# Interface edits in a nanobody against a tRNA-modifying enzyme

The starting design was a 124-residue nanobody, modelled with all three CDR loops against helices, strands and loops of tRNA-uridine aminocarboxypropyltransferase from Alteromonadaceae. All structures and outcomes were computed, and none was tested experimentally.

Target sequence (possibly a single domain): MRQQCSTCHYPVKTCICHAVQPVSNLTEVIVLQHPKESLHAKNTVRLLQLALTKISTYVGKSADDFSPLRHKLSTDPKPTAVFYPSPDSSAISAVTSRDTTRITRVIFIDSSWKQAFGIWQNNPWLNQFTFYQLPAETTGQYHIRQSKLQHSLSTLEAVAYGLYYVEQLDPKPLVDLLCAFTQRWQTYIPVR

Starting design: QVQLQESGGGLVQAGGSLKLSCTASGLDFDDYDMGWFRQIARKKREFVASIQGPFGSTNYLDSVKGRFIISRDDAKNTLYLQMNSLKPEDTAVYYCAAGNSRWFTRRESAYDYWGQGTQVTVSS

Predicted structure:
Amino acid sequence: MRQQCSTCHYPVKTCICHAVQPVSNLTEVIVLQHPKESLHAKNTVRLLQLALTKISTYVGKSADDFSPLRHKLSTDPKPTAVFYPSPDSSAISAVTSRDTTRITRVIFIDSSWKQAFGIWQNNPWLNQFTFYQLPAETTGQYHIRQSKLQHSLSTLEAVAYGLYYVEQLDPKPLVDLLCAFTQRWQTYIPVR
Amino acid sequence: QVQLQESGGGLVQAGGSLKLSCTASGLDFDDYDMGWFRQIARKKREFVASIQGPFGSTNYLDSVKGRFIISRDDAKNTLYLQMNSLKPEDTAVYYCAAGNSRWFTRRESAYDYWGQGTQVTVSS
């Protein structure tokens, strides 16, 4: 029988609550999570949910699945950007800090490439927003050393650096949380 | 069972060319970002080049820009690295890597699967 922490919902053996530092983000973060990703025990979007003050996660694939979000966006319109790492996305690093402070809401997709492409194809309502990508290489001294982990781990890192570019939020608390999480899993799971 | 197998390495004179290949099995190839890394003896593995999954955006180590060309053939599940104007400092074991992170493709941590490596030796 697997026991889970009642607060973070990770297995008790890999409970991460001790490493969580609340992060007061001003920019609302929305994560569109593919249903397959929501089932993974190691999915790190939950780390974002534990740490960020303004975050919502919507599980789905189709426009109908995202009806509650679409209603929210239509009744509370704010400057919103989508972070989607494609060659057609504008480089967030090329945008001045003055222009990025206009962005008050950001949307990320937690999925594989094919899953993200499917979400993109089935959700044309996303096209009303400006699309950005992050630099292929992270800048600064805050590096996340990840191997053998799910792509959702990269989503957490992408959110951390997205908030850095949009509102100058220090990525260190999220980066440290991610490092603590990977160390707990490496200690619990034998090295291959 | 995912497997990545490099080929095409060997000995070449400085200024010469080699084309590395990496065949993949056991994964949905076009759902993955692919990369080449190299390891000079007794040093940490370093990024050489990467190519994104469905969109094909590429990135290169500065010292190889203009000399190396990464490409992929999704129908053949094969990644390539065309290496031109080779220099002795390009001597290394070259590794193929596959990952599904979508972000930060210059980092080793973005890649879940790795090949065994192929030796490239550039003589002066």
């Amino acid at each position: 029988m697997r026991q889970q922490c009642s607060t973070c919902h990770y297995p008790v053996k890999t409970c991460i609550c001790h490493a969580v530092q609340p992060v007061s983000n001003l920019t609302e973060v929305i994560v569109l999570q593919h249903p397959k990703e929501s089932l993974h025990a190691k999915n790190t979007v939950r780390l974002l949910q534990l740490a960020l003050t303004k975050i919502s996660t919507y599980v789905g694939k189709s426009a109908d699945d995202f009806s509650p979000l679409r209603h929210k966006l239509s009744t509370d319109p704010k400057p919103t950007a989508v972070f989607y790492p494609s060659p057609d996305s504008s480089a967030i690093s090329a945008v001045t800090s003055r222009d990025t402070t206009r962005i008050t809401r950001v949307i990320f997709i937690d999925s594989s490439w094919k899953q993200a492409f499917g979400i993109w194809q089935n959700n044309p309502w996303l096209n009303q927003f400006t699309f950005y990508q992050l630099p292929a290489e992270t800048t600064g001294q805050y590096h996340i050393r990840q191997s053998k982990l799910q792509h959702s781990l990269s989503t957490l890192e992408a959110v951390a650096y997205g908030l850095y570019y949009v509102e100058q939020l220090d990525p260190k608390p999220l980066v440290d949380l991610l490092c603590a999480f990977t160390q707990r899993w490496q200690t619990y799971i034998p090295v291959r | 069972q995912v497997q990545l197998q490099e080929s095409g390495g060997g000995l070449v004179q400085a200024g010469g060319s080699l084309k590395l290949s990496c065949t993949a099995s056991g994964l949905d190839f076009d759902d993955y970002d692919m990369g080449w890394f190299r390891q000079i003896a007794r040093k940490k593995r370093e990024f050489v080049a990467s190519i994104q999954g469905p969109f094909g955006s590429t990135n290169y180590l500065d010292s190889v820009k203009g000399r190396f060309i990464i490409s992929r053939d999704d129908a053949k599940n094969t990644l390539y690295l065309q290496m031109n104007s080779l220099k002795p400092e390009d001597t290394a074991v070259y590794y193929c890597a596959a990952g599904n992170s979508r972000w930060f493709t210059r980092r080793e941590s973005a890649y879940d699967y790795w090949g065994q490596g192929t030796q490239v030796t550039v003589s002066s």

Numbering ran sequentially along each chain, without an antibody scheme. CDR1 aspartates faced target Trp113 and Lys114, and CDR2 covered target Trp113 and Phe117. In CDR3, Trp103 and Phe104 lay around target Leu134 and Ala158, while Arg106 and Arg107 formed salt bridges with target Glu137 and Glu157, respectively.

## Ser109Asp

Ser109Asp came out ahead of the starting design in the prediction and was kept. This CDR3 side chain moved from target Gln146 to Ile144. Elsewhere, binder Ser101 gained a backbone hydrogen bond to target Ser154, and binder Asp112 met target Lys148. A negative charge may have suited the nearby target Arg145, although no salt bridge appeared.

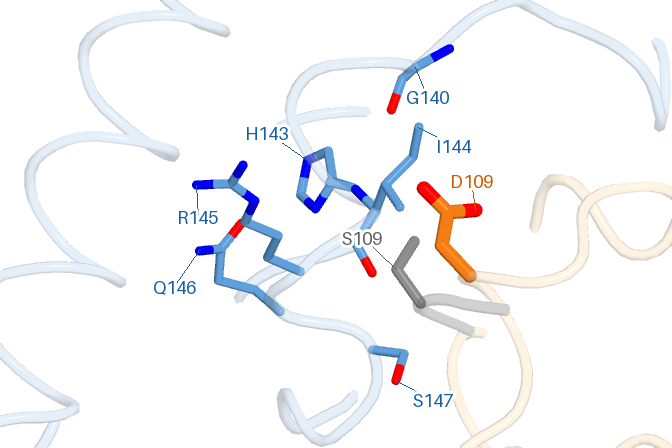
Ser109Asp beside target Ile144, Arg145 and Gln146, with the old side chain gray, the new one orange and target residues blue. The close-ups each come from a single predicted structure, whose polar contacts are dashed; the text counts only contacts that most of the models share.

## Phe104Ile/Asp109Thr

The predicted effect of Phe104Ile/Asp109Thr was strongly negative, and the pair was dropped. Binder Phe104 had rested against target Leu134, Thr138, Glu157 and Ala158, and Asp109 against target Ile144. The variant could not be placed reliably. A smaller, branched isoleucine may have filled the ring's space poorly, but the lost charge could also have mattered.

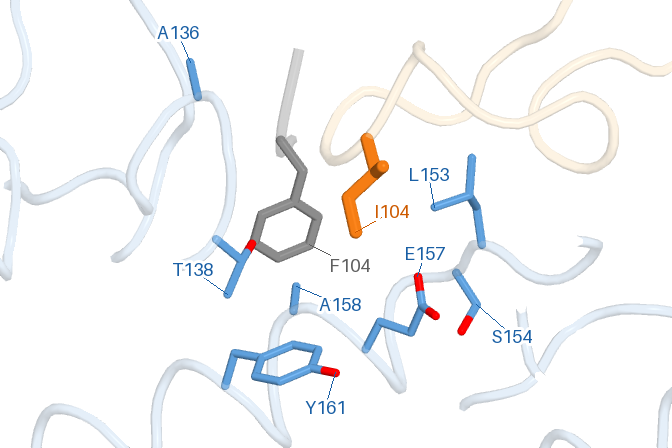
Phe104Ile among target Thr138, Glu157, Ala158 and Tyr161.

## Asp28Gly/Arg107Ser

Asp28Gly/Arg107Ser was expected to reduce affinity sharply and was discarded. The edits removed salt bridges from CDR1 to target Lys114 and from CDR3 to target Glu157, along with the arginine's hydrogen bond to the backbone of target Thr138. These losses were a plausible cause, though no dependable complex emerged and neither edit was tried alone.

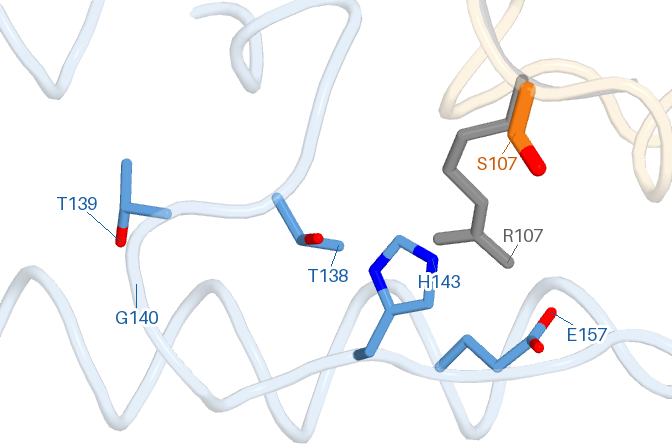
Arg107Ser near target Thr138 and Glu157.

## Asn100Asp

Asn100Asp left the prediction essentially unchanged and was not adopted. At this CDR3 position, asparagine had only grazed target His151, and the similarly sized aspartate stayed at the fringe of target His151 and Ser152. With so little contact, the added charge probably had little to act on.

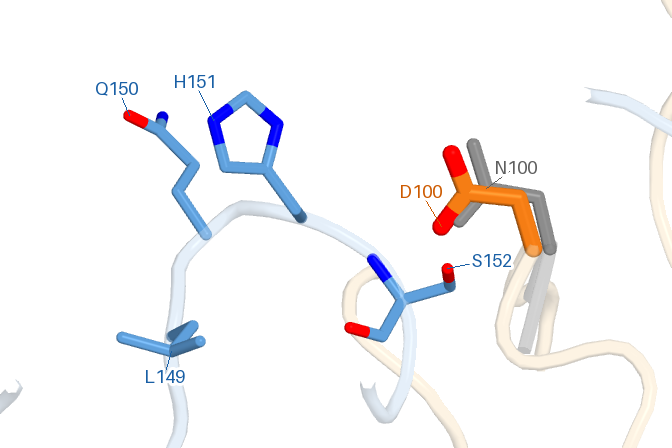
Asn100Asp beside target His151 and Ser152.

## Tyr32Trp/Arg102Ile

Tyr32Trp/Arg102Ile came out behind in the prediction and was set aside. Tyr32 in CDR1 had only brushed target Trp113. Arg102 in CDR3 had lain against that ring and hydrogen-bonded to target Thr155 and the backbone of target Ile109 and Ser111. Isoleucine could not supply those bonds, but without a trustworthy pose, their loss could not be separated from a poor fit of either new side chain.

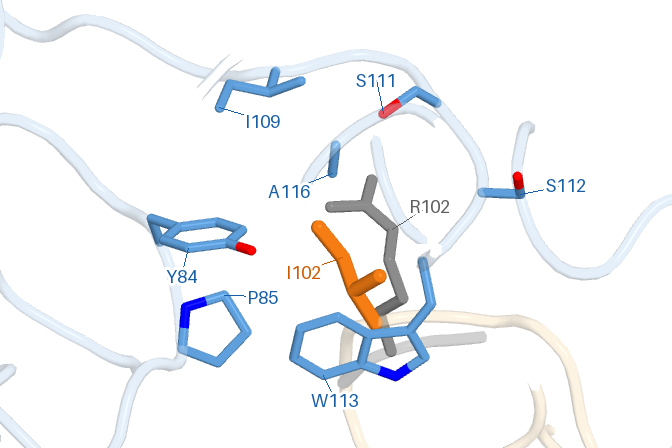
Arg102Ile among target Ile109, Ser111 and Trp113.

## Phe104Met

Phe104Met had a large negative predicted effect, so phenylalanine stayed. Where the ring had contacted target Leu134, Thr138, Glu157 and Ala158, methionine gave no convincing bound arrangement. Because methionine is also hydrophobic, this single edit suggested that the site favored the breadth and rigidity of an aromatic ring.

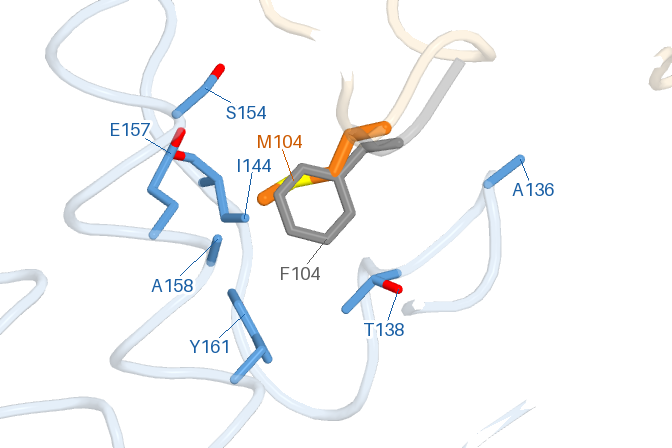
Phe104Met facing target Thr138, Glu157 and Ala158.

## Gly53Leu/Ser57Arg

Gly53Leu/Ser57Arg was expected to enhance affinity and became the best design so far. Both CDR2 positions had scarcely reached the target. Leu53 now laid a hydrophobic side chain against target Trp113, while Arg57 extended to target Gln133 and hydrogen-bonded to it. Longer side chains apparently closed gaps, although the share of each edit was unresolved.

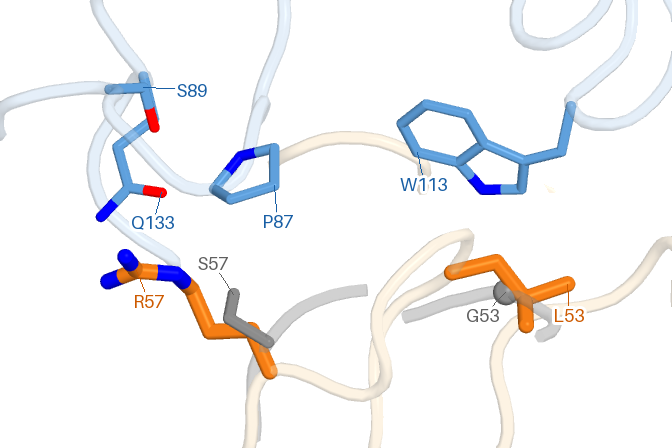
Gly53Leu/Ser57Arg with target Pro87, Trp113 and Gln133.

## Thr105Phe/Asp109Glu

The prediction put Thr105Phe/Asp109Glu far behind, and neither edit was retained. Binder Thr105 had shared a backbone hydrogen bond with target Ala136, while Asp109 sat loosely by target Ile144 and Arg145. The new binding geometry was uncertain. A bulky ring might have disturbed the backbone pairing, but the contacts did not establish a cause.

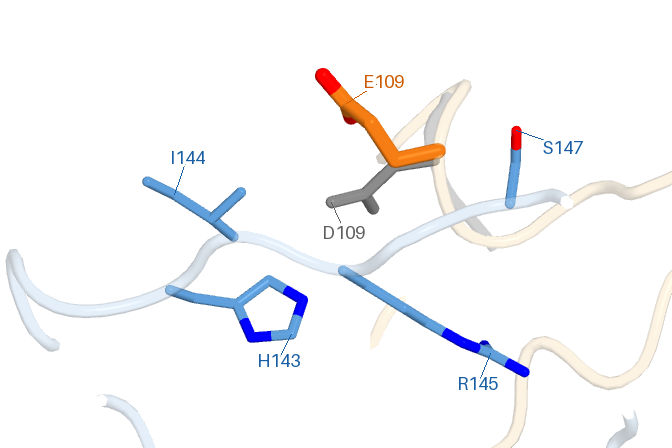
Asp109Glu, laid onto the earlier design's pose, near target Ile144 and Arg145.

## Arg106Pro

Arg106Pro was expected to reduce affinity greatly and was rejected. This CDR3 arginine had lain along target Ala136 and Glu137, pairing its backbone with that of the alanine. Proline lacks an amide hydrogen and restricts loop shape, so it may have broken the pairing, though no reliable model was available to show this.

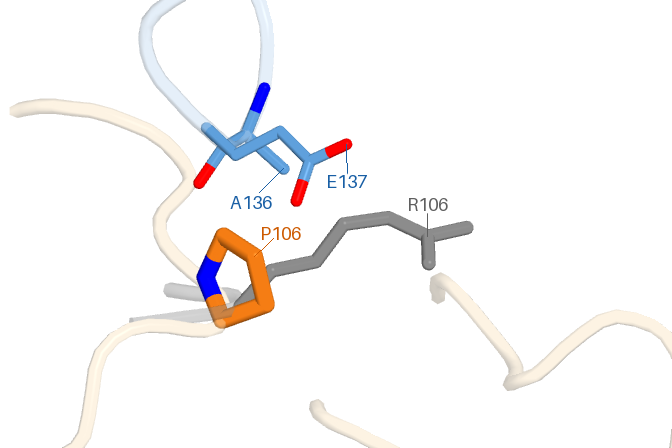
Arg106Pro, superimposed on the earlier design's pose, beside target Ala136 and Glu137.

## Pro54Ile/Arg107Gln

For Pro54Ile/Arg107Gln the predicted effect was strongly negative, leaving the best design so far unchanged. Ile54 in CDR2 kept proline's contacts with target Trp113 and Phe117. Binder Gln107 gained hydrogen bonds to target Thr138 but gave up the salt bridge to target Glu157, and binder Asp31 lost its hydrogen bonds to target Ser112 and Trp113. Either the lost polar contacts or a loop loosened by removing proline could have been responsible.

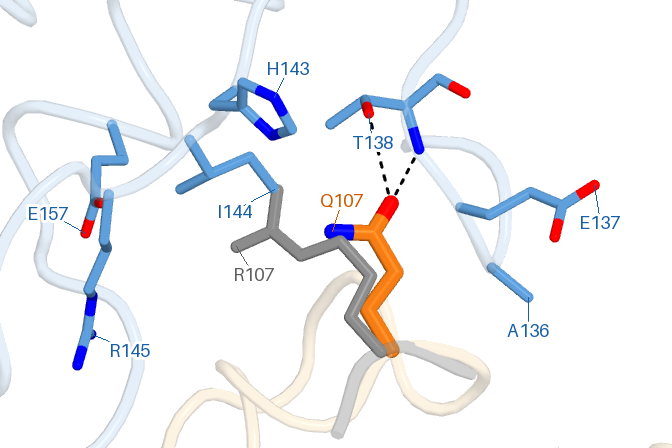
Arg107Gln near target Glu137, Thr138 and Glu157.

## Asp33Asn/Arg102Leu

Asp33Asn/Arg102Leu came out ahead in the prediction and was carried forward. Binder Leu102 exchanged arginine's hydrogen bonds for packing against target Tyr84, Pro85 and Ala116, while still touching target Trp113. In CDR1, Asn33 lost aspartate's hydrogen bond to that tryptophan, and Asp31 took over from Asp28 and Asp30 in pairing with target Lys114. The backbones of binder Asp31 and Asn100 also gained hydrogen bonds to target Trp113.

The largely nonpolar pocket seemed to suit leucine. The earlier isoleucine variant may have suffered from branching nearer the backbone, or from its companion edit.

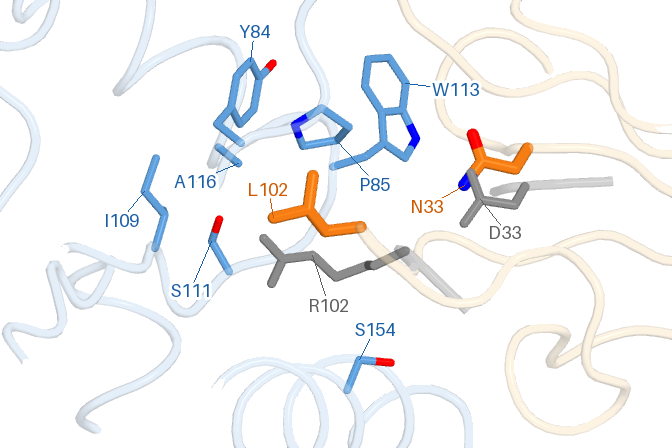
Asp33Asn/Arg102Leu with target Tyr84, Pro85, Trp113 and Ala116.

## Asn100Asp/Ser101Lys

Asn100Asp/Ser101Lys was about neutral in the prediction and was not kept. Binder Asp100 reproduced asparagine's contact with target Ser112 and its backbone bond to target Trp113. Binder Lys101, like serine, merely skimmed the surface and apparently found no partner for its charge.

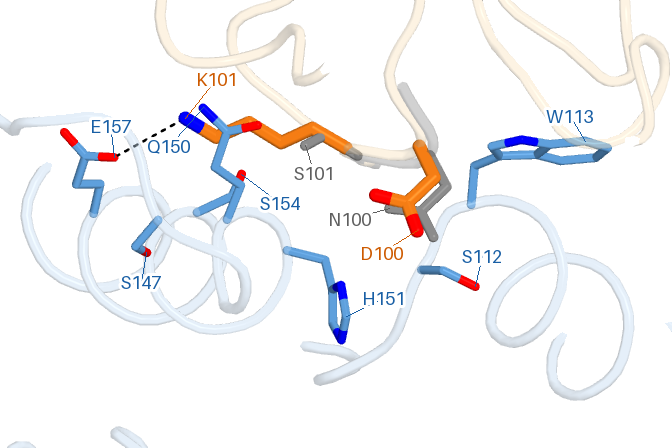
Asn100Asp/Ser101Lys near target Ser112, Trp113 and His151.

## Asn100Asp/Thr105Leu/Arg107Leu

The predicted effect of Asn100Asp/Thr105Leu/Arg107Leu was positive, and all three CDR3 edits were adopted. Asp100 added a hydrogen bond to target His151, and Leu105 restored the backbone pairing with target Ala136, which threonine had by then lost. Leu107 gave up the salt bridge to target Glu157 and settled against target Glu137 and Thr138. That bridge was thus dispensable in this combination. The earlier neutral results with Asn100Asp hinted that the leucines contributed, but neither was isolated.

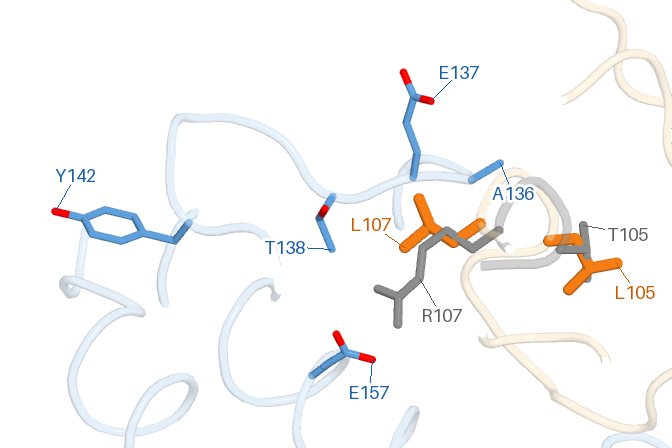
Thr105Leu/Arg107Leu along target Ala136, Glu137 and Thr138.

## Leu102Gly

Leu102Gly fell far behind in the prediction, so leucine remained. It had filled the space between target Tyr84, Pro85, Trp113 and Ala116, whereas glycine made only glancing contact. Neighboring binder Trp103 also lost its contact with target Gln133. This single edit supported the inference that the pocket needed filling, though glycine's flexibility may have added to the cost.

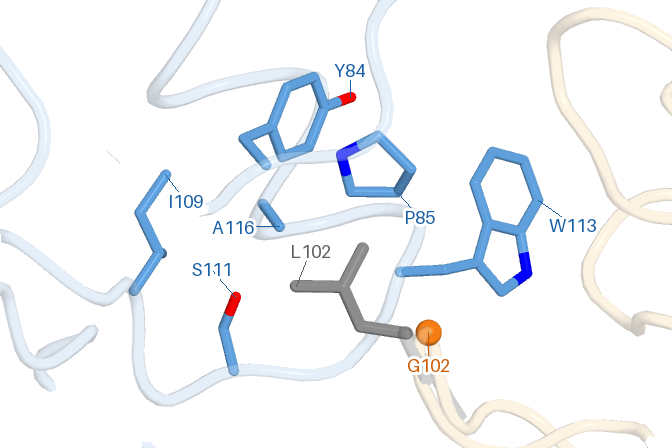
Leu102Gly among target Tyr84, Pro85, Trp113 and Ala116.

## Pro54Phe/Asp109Ser

Pro54Phe/Asp109Ser was expected to reduce affinity and was dropped. Binder Phe54 kept proline's contacts and also reached target Lys114. Nearby binder residues gained contacts with target Trp113, although Asp31 lost its backbone bond there. Binder Ser109, like aspartate, hardly engaged target Ile144. The contacts did not clearly explain the decline, which may have reflected the reversal of the favorable Ser109Asp edit or the loss of proline's rigidity.

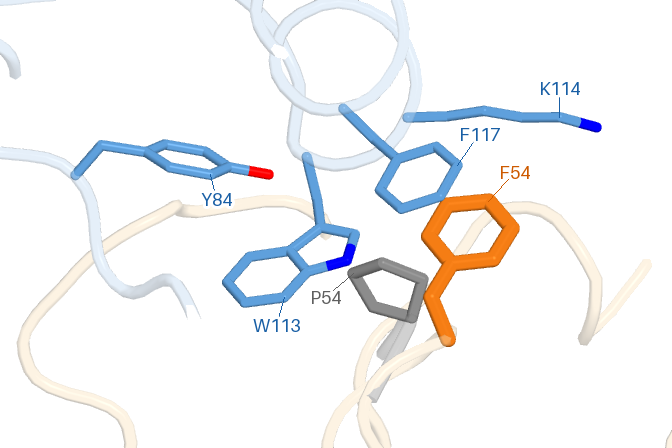
Pro54Phe against target Trp113, Lys114 and Phe117.

## The resulting design

The best design overall came from the Asn100Asp/Thr105Leu/Arg107Leu variant and also carried Asp33Asn, Gly53Leu, Ser57Arg, Arg102Leu and Ser109Asp. It came out far ahead of the start in the prediction, with a confidently modelled interface, although binder framework Lys44 lay near the like-charged target Arg145.

Final design: QVQLQESGGGLVQAGGSLKLSCTASGLDFDDYNMGWFRQIARKKREFVASIQLPFGRTNYLDSVKGRFIISRDDAKNTLYLQMNSLKPEDTAVYYCAAGDSLWFLRLEDAYDYWGQGTQVTVSS

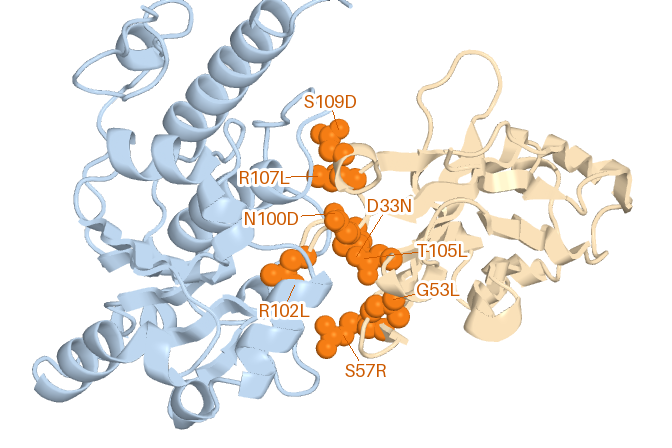
The final complex, with the target pale blue, the binder pale orange and side chains that differ from the start as orange spheres.

## What the predictions favored

The predictions favored a hydrophobic CDR3 core: leucine at 102 between target Tyr84 and Trp113, and phenylalanine at 104 against target Leu134 and Ala158. Binder Trp103 packed broadly between them but was never varied. Binder positions 105 and 106 paired their backbones with target Ala136, Arg106 formed a salt bridge with target Glu137, and leucine was accommodated at 107.

Around this core, binder Leu53, Pro54 and Phe55 covered the aromatic patch of target Trp113, Phe117 and Trp120. Polar links ran from binder Asp31 to target Lys114 and from binder Arg57 to target Gln133, and aspartate was preferred to serine at binder position 109.

The clearest binder edits to avoid were glycine at 102, methionine in place of the ring at 104, and proline at 106. Paired edits gave weaker grounds for caution about replacing Pro54 or Asp109, or placing serine or glutamine at 107.